Interviewer: A lysine stands out from one helix at this site, beside a stretch of mostly nonpolar residues. The target is the bacterial ribonuclease VapC: MSPVLLDTGPLVALVVGTDARHGWAIDQLKSMAPPLITCEAVIAEACFLLKREKLDPTEVIRLARAGLFEVRFDFGREAAVLQELMTRYRDQPMSFADACLVRLAELHPQSSVWTLDRDFKIYRRNRRSSIPLISPFD

The starting design is a 65-residue helical minibinder: MTEEEKEELRYEYWQDQVVPKLEGDDEDIALSMLSFIINLLKTSDEDYTLEDIKEKYREKVKKEQ

In silico complex, binder last:
């Protein structure tokens, strides 16, 4: 079973039943093996987006407590690599969460990143390798 | 049970019991089932079969009447 690295977009789509991508996110989840892997930056982004839309951010926490996803990222250990990644991609719209997920893809070489963000086609793991994606785009 | 055996049983239960609830619009039930097996396997090293997990979940639901 290949690890799935959870980005903010799919997480929000799972939580928000009226999201245009909710049905797609549920269908993709059926073929995965929880827990999915993520980082606090993604959780923080998801919670921020829910609160901005006047929705309940604790629903993100409920999914974590149910075991749908886990945090497997240590900022302190990875800070030097994150600085290098964010410097390398300074001319791209790479968020901090994106940098963390690129690093997770390096730490889990068998993994795929589950994302709605086309910019992941630009990012590389280990400087040169494309990152396998689970996404609604071609 | 080893950690590998627990992982395999969680995946089996996910496919057999949880995924059908996602197909049936019963997302809250699906999360309840997922949470159940994750917590059960965290707190016990007993040798469970898939059928054991299904029965234990049914017992949990009865108590929550």
């Amino acid at each position: 079973m290949s690890p799935v690295l959870l980005d903010t977009g799919p997480l929000v789509a799972l939580v928000v039943g009226t999201d245009a991508r909710h049905g797609w996110a549920i269908d993709q989840l059926k073929s995965m093996a929880p827990p999915l892997i993520t980082c606090e930056a993604v959780i923080a982004e998801a919670c921020f987006l829910l609160k901005r839309e006047k929705l309940d951010p604790t629903e993100v926490i409920r999914l974590a407590r149910a075991g749908l996803f886990e945090v497997r990222f240590d900022f302190g250990r990875e800070a030097a690599v994150l600085q290098e990644l964010m410097t390398r991609y300074r001319d791209q719209p790479m968020s901090f969460a994106d940098a963390c997920l690129v690093r997770l893809a390096e730490l889990h070489p068998q993994s795929s990143v589950w994302t709605l963000d086309r910019d992941f086609k630009i990012y590389r793991r280990n400087r040169r390798s494309s990152i396998p994606l689970i996404s609604p785009f071609d | 049970m080893t950690e590998e055996e627990k992982e395999e049983l969680r995946y089996e239960y996910w496919q057999d019991q949880v995924v059908p609830k996602l197909e049936g619009d019963d997302e809250d039930i699906a999360l309840s089932m997922l949470s159940f097996i994750i917590n059960l396997l965290k707190t016990s090293d007993e040798d469970y079969t898939l059928e054991d997990i299904k029965e234990k979940y049914r017992e949990k639901v009865k108590k929550e009447q």

What kind of evidence do we have?

Designer: Every structure and binding outcome here is computed, not measured. Each mutant is compared with the template, meaning the best design so far, and all substitutions are in the binder.

Interviewer: Take Glu7Lys with Leu34Val. Glu7 grazes the target's Met1, and Leu34 rests against its Pro34 and Leu68. What happens to affinity?

Designer: Predicted affinity falls sharply, and no reliable bound arrangement emerges. Valine may be too short for that nonpolar patch, though the charge reversal could also contribute.

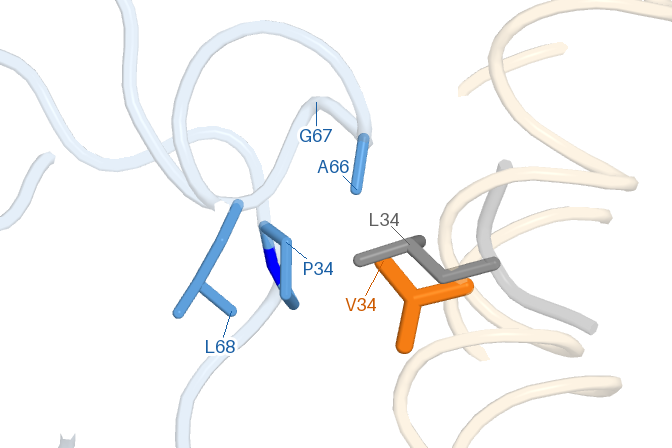
Leu34Val near target Pro34 and Leu68, with the old side chain gray, the new one orange and target residues blue. In every panel, a dashed line is a polar contact in that particular model; the text goes by what most predictions agree on, which may be fewer bonds.

Interviewer: Next, Glu23Tyr with Leu34Lys. Glu23 lies against the target's Lys30, and Leu34 is as before. Is binding enhanced?

Designer: No, predicted binding is greatly diminished, with no dependable placement. Removing an acid beside a lysine and putting a charge on a nonpolar patch could both be costly.

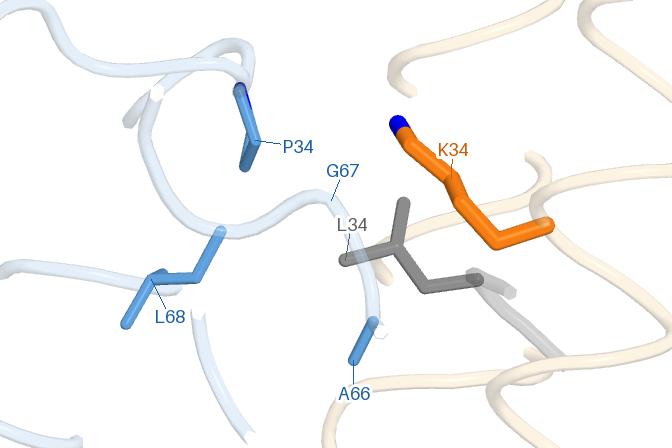
Leu34Lys beside target Pro34, Ala66, Gly67 and Leu68.

Interviewer: Is Val18Ile with Glu27Val favourable? Val18 has no lasting target contact, while Glu27 hydrogen-bonds to the target's His22.

Designer: It is predicted to be neutral, so the template stays. Ile18 remains out of contact, Val27 just brushes the target's Arg62, and binder Leu34 picks up target Ala66. The His22 bond may be dispensable, or its loss offset.

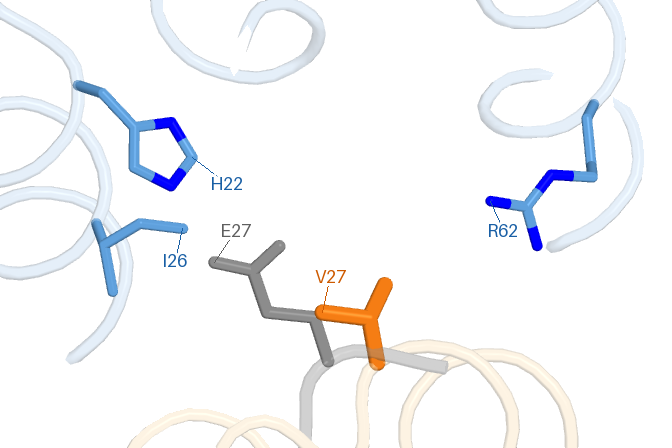
Glu27Val with target His22, Ile26 and Arg62.

Interviewer: Leu22Ile with Leu34Tyr changes the leucine on the target's Ile26 and Lys30, and the one on its Pro34 and Leu68. Gain, loss or wash?

Designer: A large predicted loss, leaving the binder's position uncertain. Isoleucine branches closer to the backbone and tyrosine is bulkier, so either might spoil the fit.

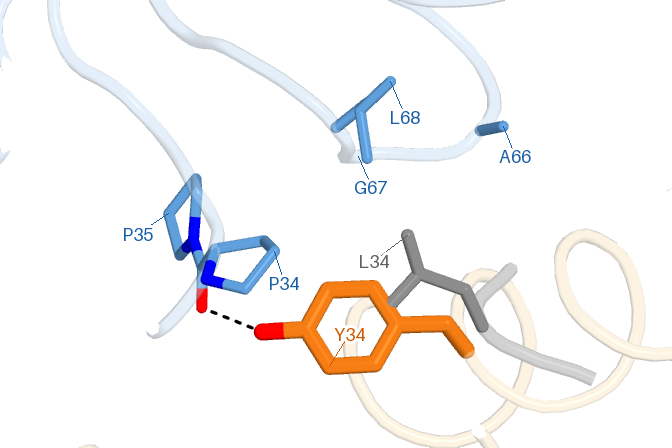
Leu34Tyr near target Pro34, Pro35, Gly67 and Leu68.

Interviewer: Does Glu23Asp with Asp52Glu favour binding? Glu23 leans on the target's Lys30, and Asp52, in the third helix, makes no regular contact.

Designer: It favours binding in the prediction and becomes the template. Asp23 forms a salt bridge with Lys30, despite sitting near the target's like-charged Asp27, and binder Arg10 gains a hydrogen bond to the target's Pro34 backbone. The shorter acid plausibly positions its charge better. Glu52 stays out of contact, but the two substitutions aren't separated.

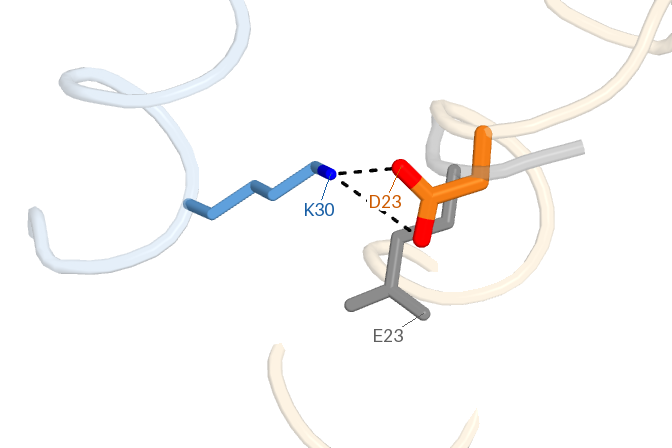
Glu23Asp beside target Lys30.

Interviewer: Keep or cut Asp28Asn with Leu34His? Asp28 salt-bridges to the target's Arg62, and Leu34 now meets its Pro34, Gly67 and Leu68.

Designer: Cut; predicted binding worsens. Asn28 only skims Arg62. His34 retains Pro34 and Gly67 and hydrogen-bonds to the target's Ala66 backbone, but leaves Leu68, which binder Trp14 and Leu31 now reach. The new bond probably can't repay a lost charge pair and a more polar side chain on this patch.

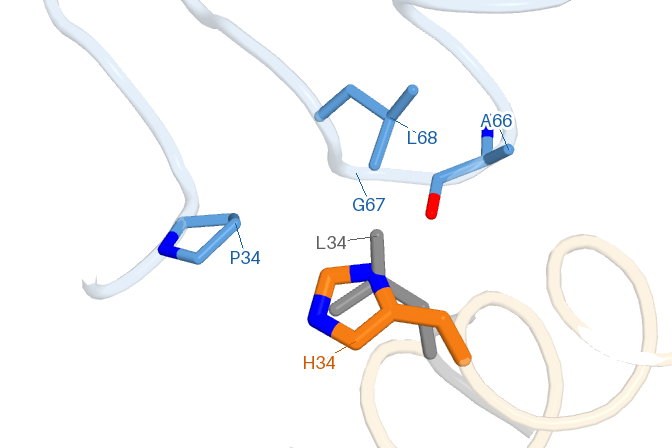
Leu34His among target Pro34, Ala66, Gly67 and Leu68.

Interviewer: How does Ile38Thr with Asn39Leu affect affinity? Ile38 lightly touches the target's Pro35, Ala66 and Gly67, while Asn39 has no stable partner there.

Designer: Predicted affinity increases, and both enter the template. Thr38 nestles against Ala66 and Gly67 and hydrogen-bonds to the Ala66 backbone. Meanwhile, binder Ser35 loses its backbone bond to Ala66, and Leu34 leaves target Pro34 and Gly67. A small hydroxyl side chain seems suited to this exposed backbone, although Leu39, still out of contact, might help by stabilizing its helix.

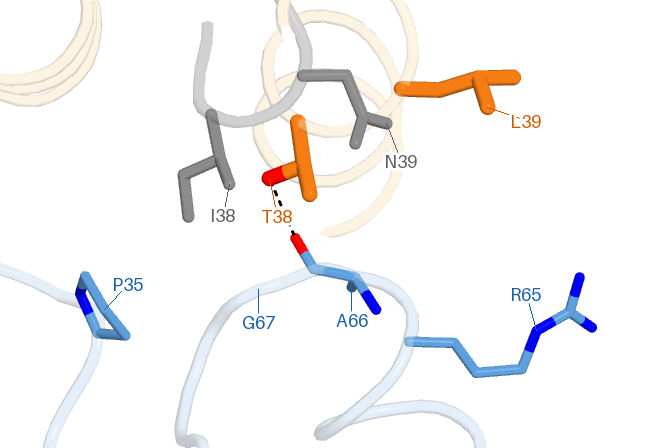
Ile38Thr and Asn39Leu near target Pro35, Arg65, Ala66 and Gly67.

Interviewer: Now Glu27Asp with Leu34Tyr. Glu27 bonds to the target's His22 and lies along it and Ile26; Leu34 covers its Ala66 and Leu68. Is binding enhanced?

Designer: No, it is predicted to be much weaker. Asp27 hardly reaches either partner. Tyr34 sits against target Pro34 and Gly67, bonding to the Pro34 backbone, while binder Trp14 reaches Leu68. Binder Arg10 loses its Pro34 bond, and Thr38 loses Gly67. The ring may be displacing useful contacts, and the shorter acid could add to the cost.

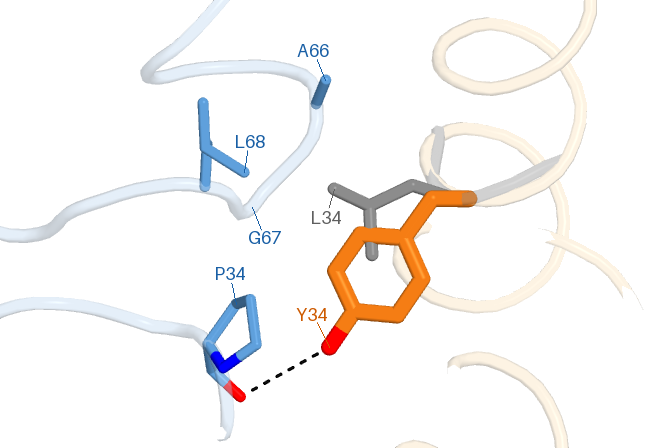
Leu34Tyr with target Pro34, Ala66, Gly67 and Leu68.

Interviewer: Is Arg10Thr with Leu22Glu favourable? Arg10 bonds to the backbone of target Pro34 and Gly67, and Leu22 sits on target Ile26 and Lys30.

Designer: It is predicted to be very unfavourable, with no trustworthy complex. Threonine probably can't span arginine's distance, and glutamate is a poor partner for isoleucine.

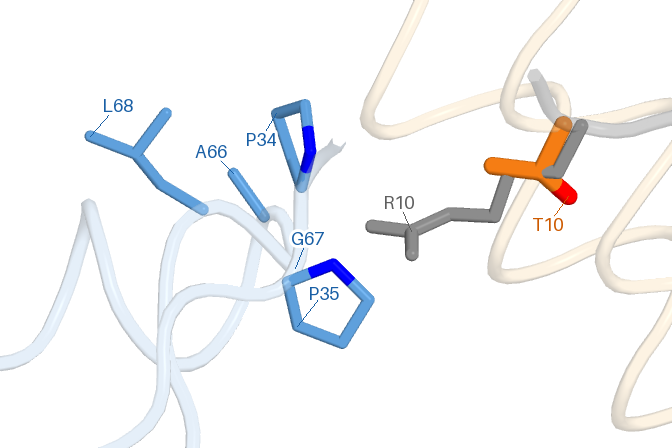
Arg10Thr, overlaid on the template's pose, near target Pro34 and Gly67.

Interviewer: Consider Tyr11Ser with Thr38Gln. Tyr11 covers the target's Met1 and Ala33, and Thr38 holds its Ala66 and Gly67. Gain, loss or wash?

Designer: A heavy computed loss. Ser11 keeps only glancing contact, Gln38 shifts its backbone bond to Gly67 and leaves Ala66, and binder Arg10 loses its bond to target Pro34. Both the missing ring and the longer polar side chain are plausible causes.

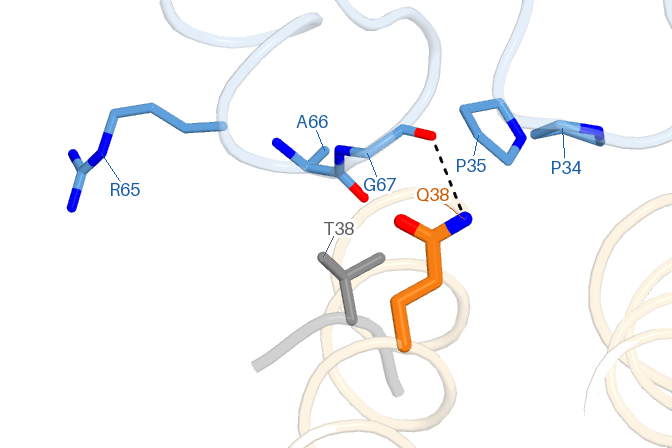
Thr38Gln near target Pro34, Ala66 and Gly67.

Interviewer: Does Val18Ile with Asp25Gly favour binding? Neither Val18, in the first helix, nor Asp25, in the following loop, consistently touches the target.

Designer: It favours predicted binding, giving a new template. Neither new residue makes steady contact, and binder Arg10 loses its bond to target Pro34, so contacts don't explain the gain. Glycine may ease the turn, but that is conjecture.

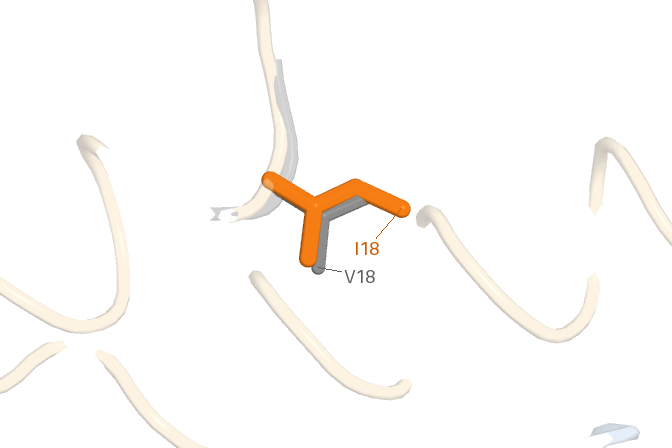
Val18Ile, with no target residue close enough to draw.

Interviewer: Your call on Gln17Ala with Met33Leu? These sit in the first and second helices, with no persistent target contacts.

Designer: Indifferent; predicted binding is flat, and the template stands. The new residues also stay clear of the target, which probably explains it.

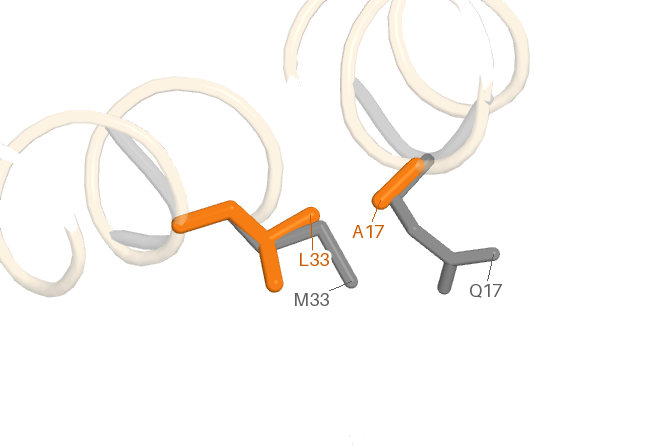
Gln17Ala and Met33Leu, with no target residue near enough to show.

Interviewer: What does Leu31Val with Lys63Glu do to affinity? Leu31 contacts the target's Leu63 and Ala66, while the binder's Lys63 has no regular partner on the target.

Designer: There is no discernible predicted effect, so neither is adopted. Val31 keeps Leu63 but loses Ala66, and Glu63 stays out of contact. Position 31 appears to tolerate a smaller nonpolar residue.

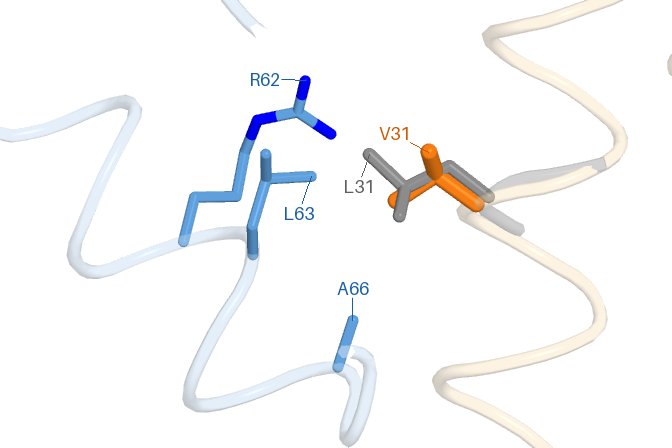
Leu31Val beside target Arg62, Leu63 and Ala66.

Interviewer: Is binding enhanced by Leu22Glu with Asp23Glu? Leu22 touches the target's Ile26 and Lys30, and Asp23 salt-bridges to that lysine.

Designer: No, predicted binding drops steeply, and no convincing pose is found. The starting design docks with Glu23, so suspicion falls mainly on Glu22, though the salt bridge may suffer too.

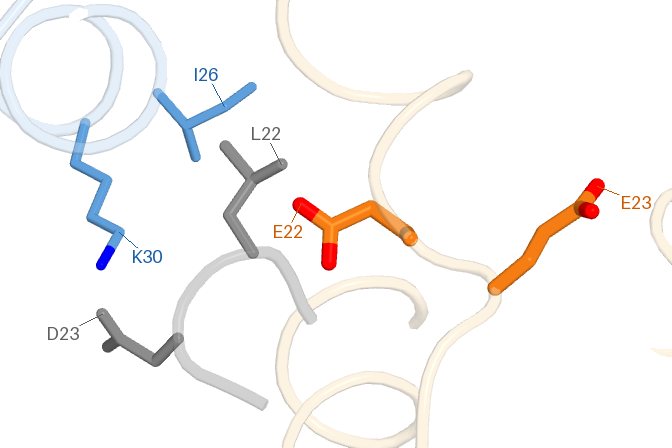
Leu22Glu and Asp23Glu, overlaid on the template's pose, beside target Ile26 and Lys30.

Interviewer: Is Leu22Asp with Glu27Tyr favourable? Both old residues touch the target's Ile26; Leu22 also meets its Lys30, and Glu27 bonds to its His22.

Designer: It is strongly unfavourable in the prediction, with no settled binding mode. Aspartate removes nonpolar cover from Ile26, and tyrosine might crowd the same area.

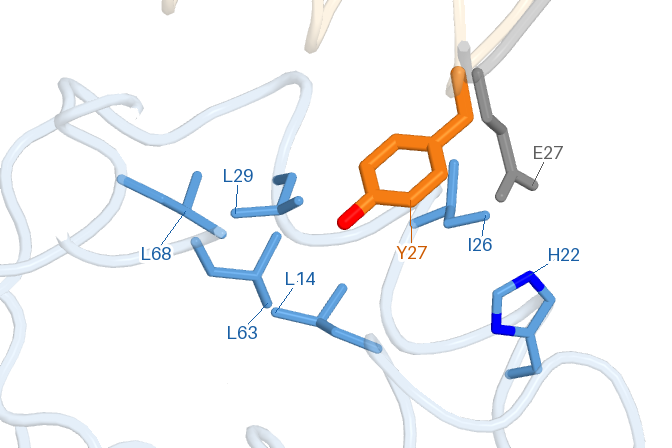
Glu27Tyr near target His22, Ile26, Leu29 and Leu63.

Interviewer: Arg10Gly with Leu22Glu: gain, loss or wash? Arg10 now only brushes the target's Pro34 and Pro35, while Leu22 still covers its Ile26 and Lys30.

Designer: A large predicted loss, without a credible placement. Glycine may weaken the helix, but Glu22 recurs in such losses. I infer that position 22 suits the lysine's hydrocarbon stem rather than its charged tip.

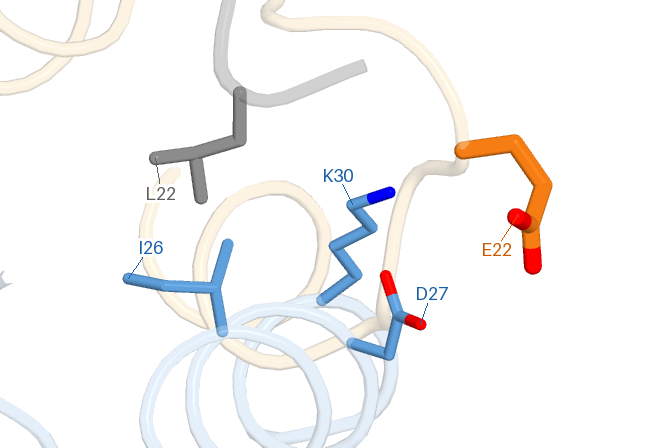
Leu22Glu, overlaid on the template's pose, near target Ile26, Asp27 and Lys30.

Interviewer: Does Asp23Gln with Asp28Pro favour binding? Asp23 pairs with the target's Lys30, and Asp28 no longer has a steady target contact.

Designer: It disfavours predicted binding. Gln23 still touches Lys30, but the salt bridge is gone. Pro28 makes no lasting contact and could disturb the second helix, so either may be responsible.

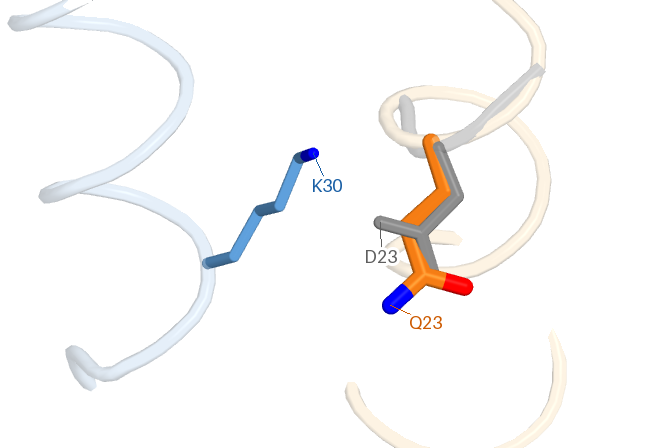
Asp23Gln beside target Lys30.

Interviewer: Which design is best overall?

Designer: The template carrying Val18Ile, Glu23Asp, Asp25Gly, Ile38Thr, Asn39Leu and Asp52Glu. It is predicted to bind far better than the start, with a confidently modelled interface: MTEEEKEELRYEYWQDQIVPKLDGGDEDIALSMLSFITLLLKTSDEDYTLEEIKEKYREKVKKEQ

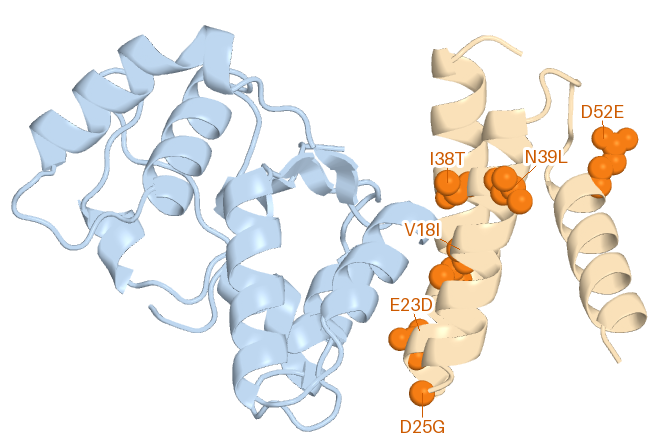
The final complex, with the target pale blue, the binder pale orange and the substituted side chains as orange spheres.

Interviewer: What does this target want from a binder?

Designer: The predictions favour nonpolar cover with well-placed polar partners. On the first helix, that means Tyr11 over target Met1 and Ala33, and Trp14 against target Leu29 and Pro34, bonding to the Met32 backbone. Binder Val19 and Leu22 flank the target's Lys30, Leu22 also covers its Ile26, and a short acid at 23 supplies the salt bridge.

On the second helix, they favour leucine at 34 against target Ala66 and Leu68, with Ser35 alongside and a small hydrogen-bonding residue, Thr38, at the Ala66 backbone. Position 31 accepts leucine or valine against target Leu63, and Glu27's bond to target His22 seems negotiable.

Substitutions come in pairs, so individual blame is uncertain, but the predictions argue against acids at 22, losing the charge at 23, shrinking Tyr11, lengthening Thr38, and replacing Leu34 with anything shorter, charged or aromatic.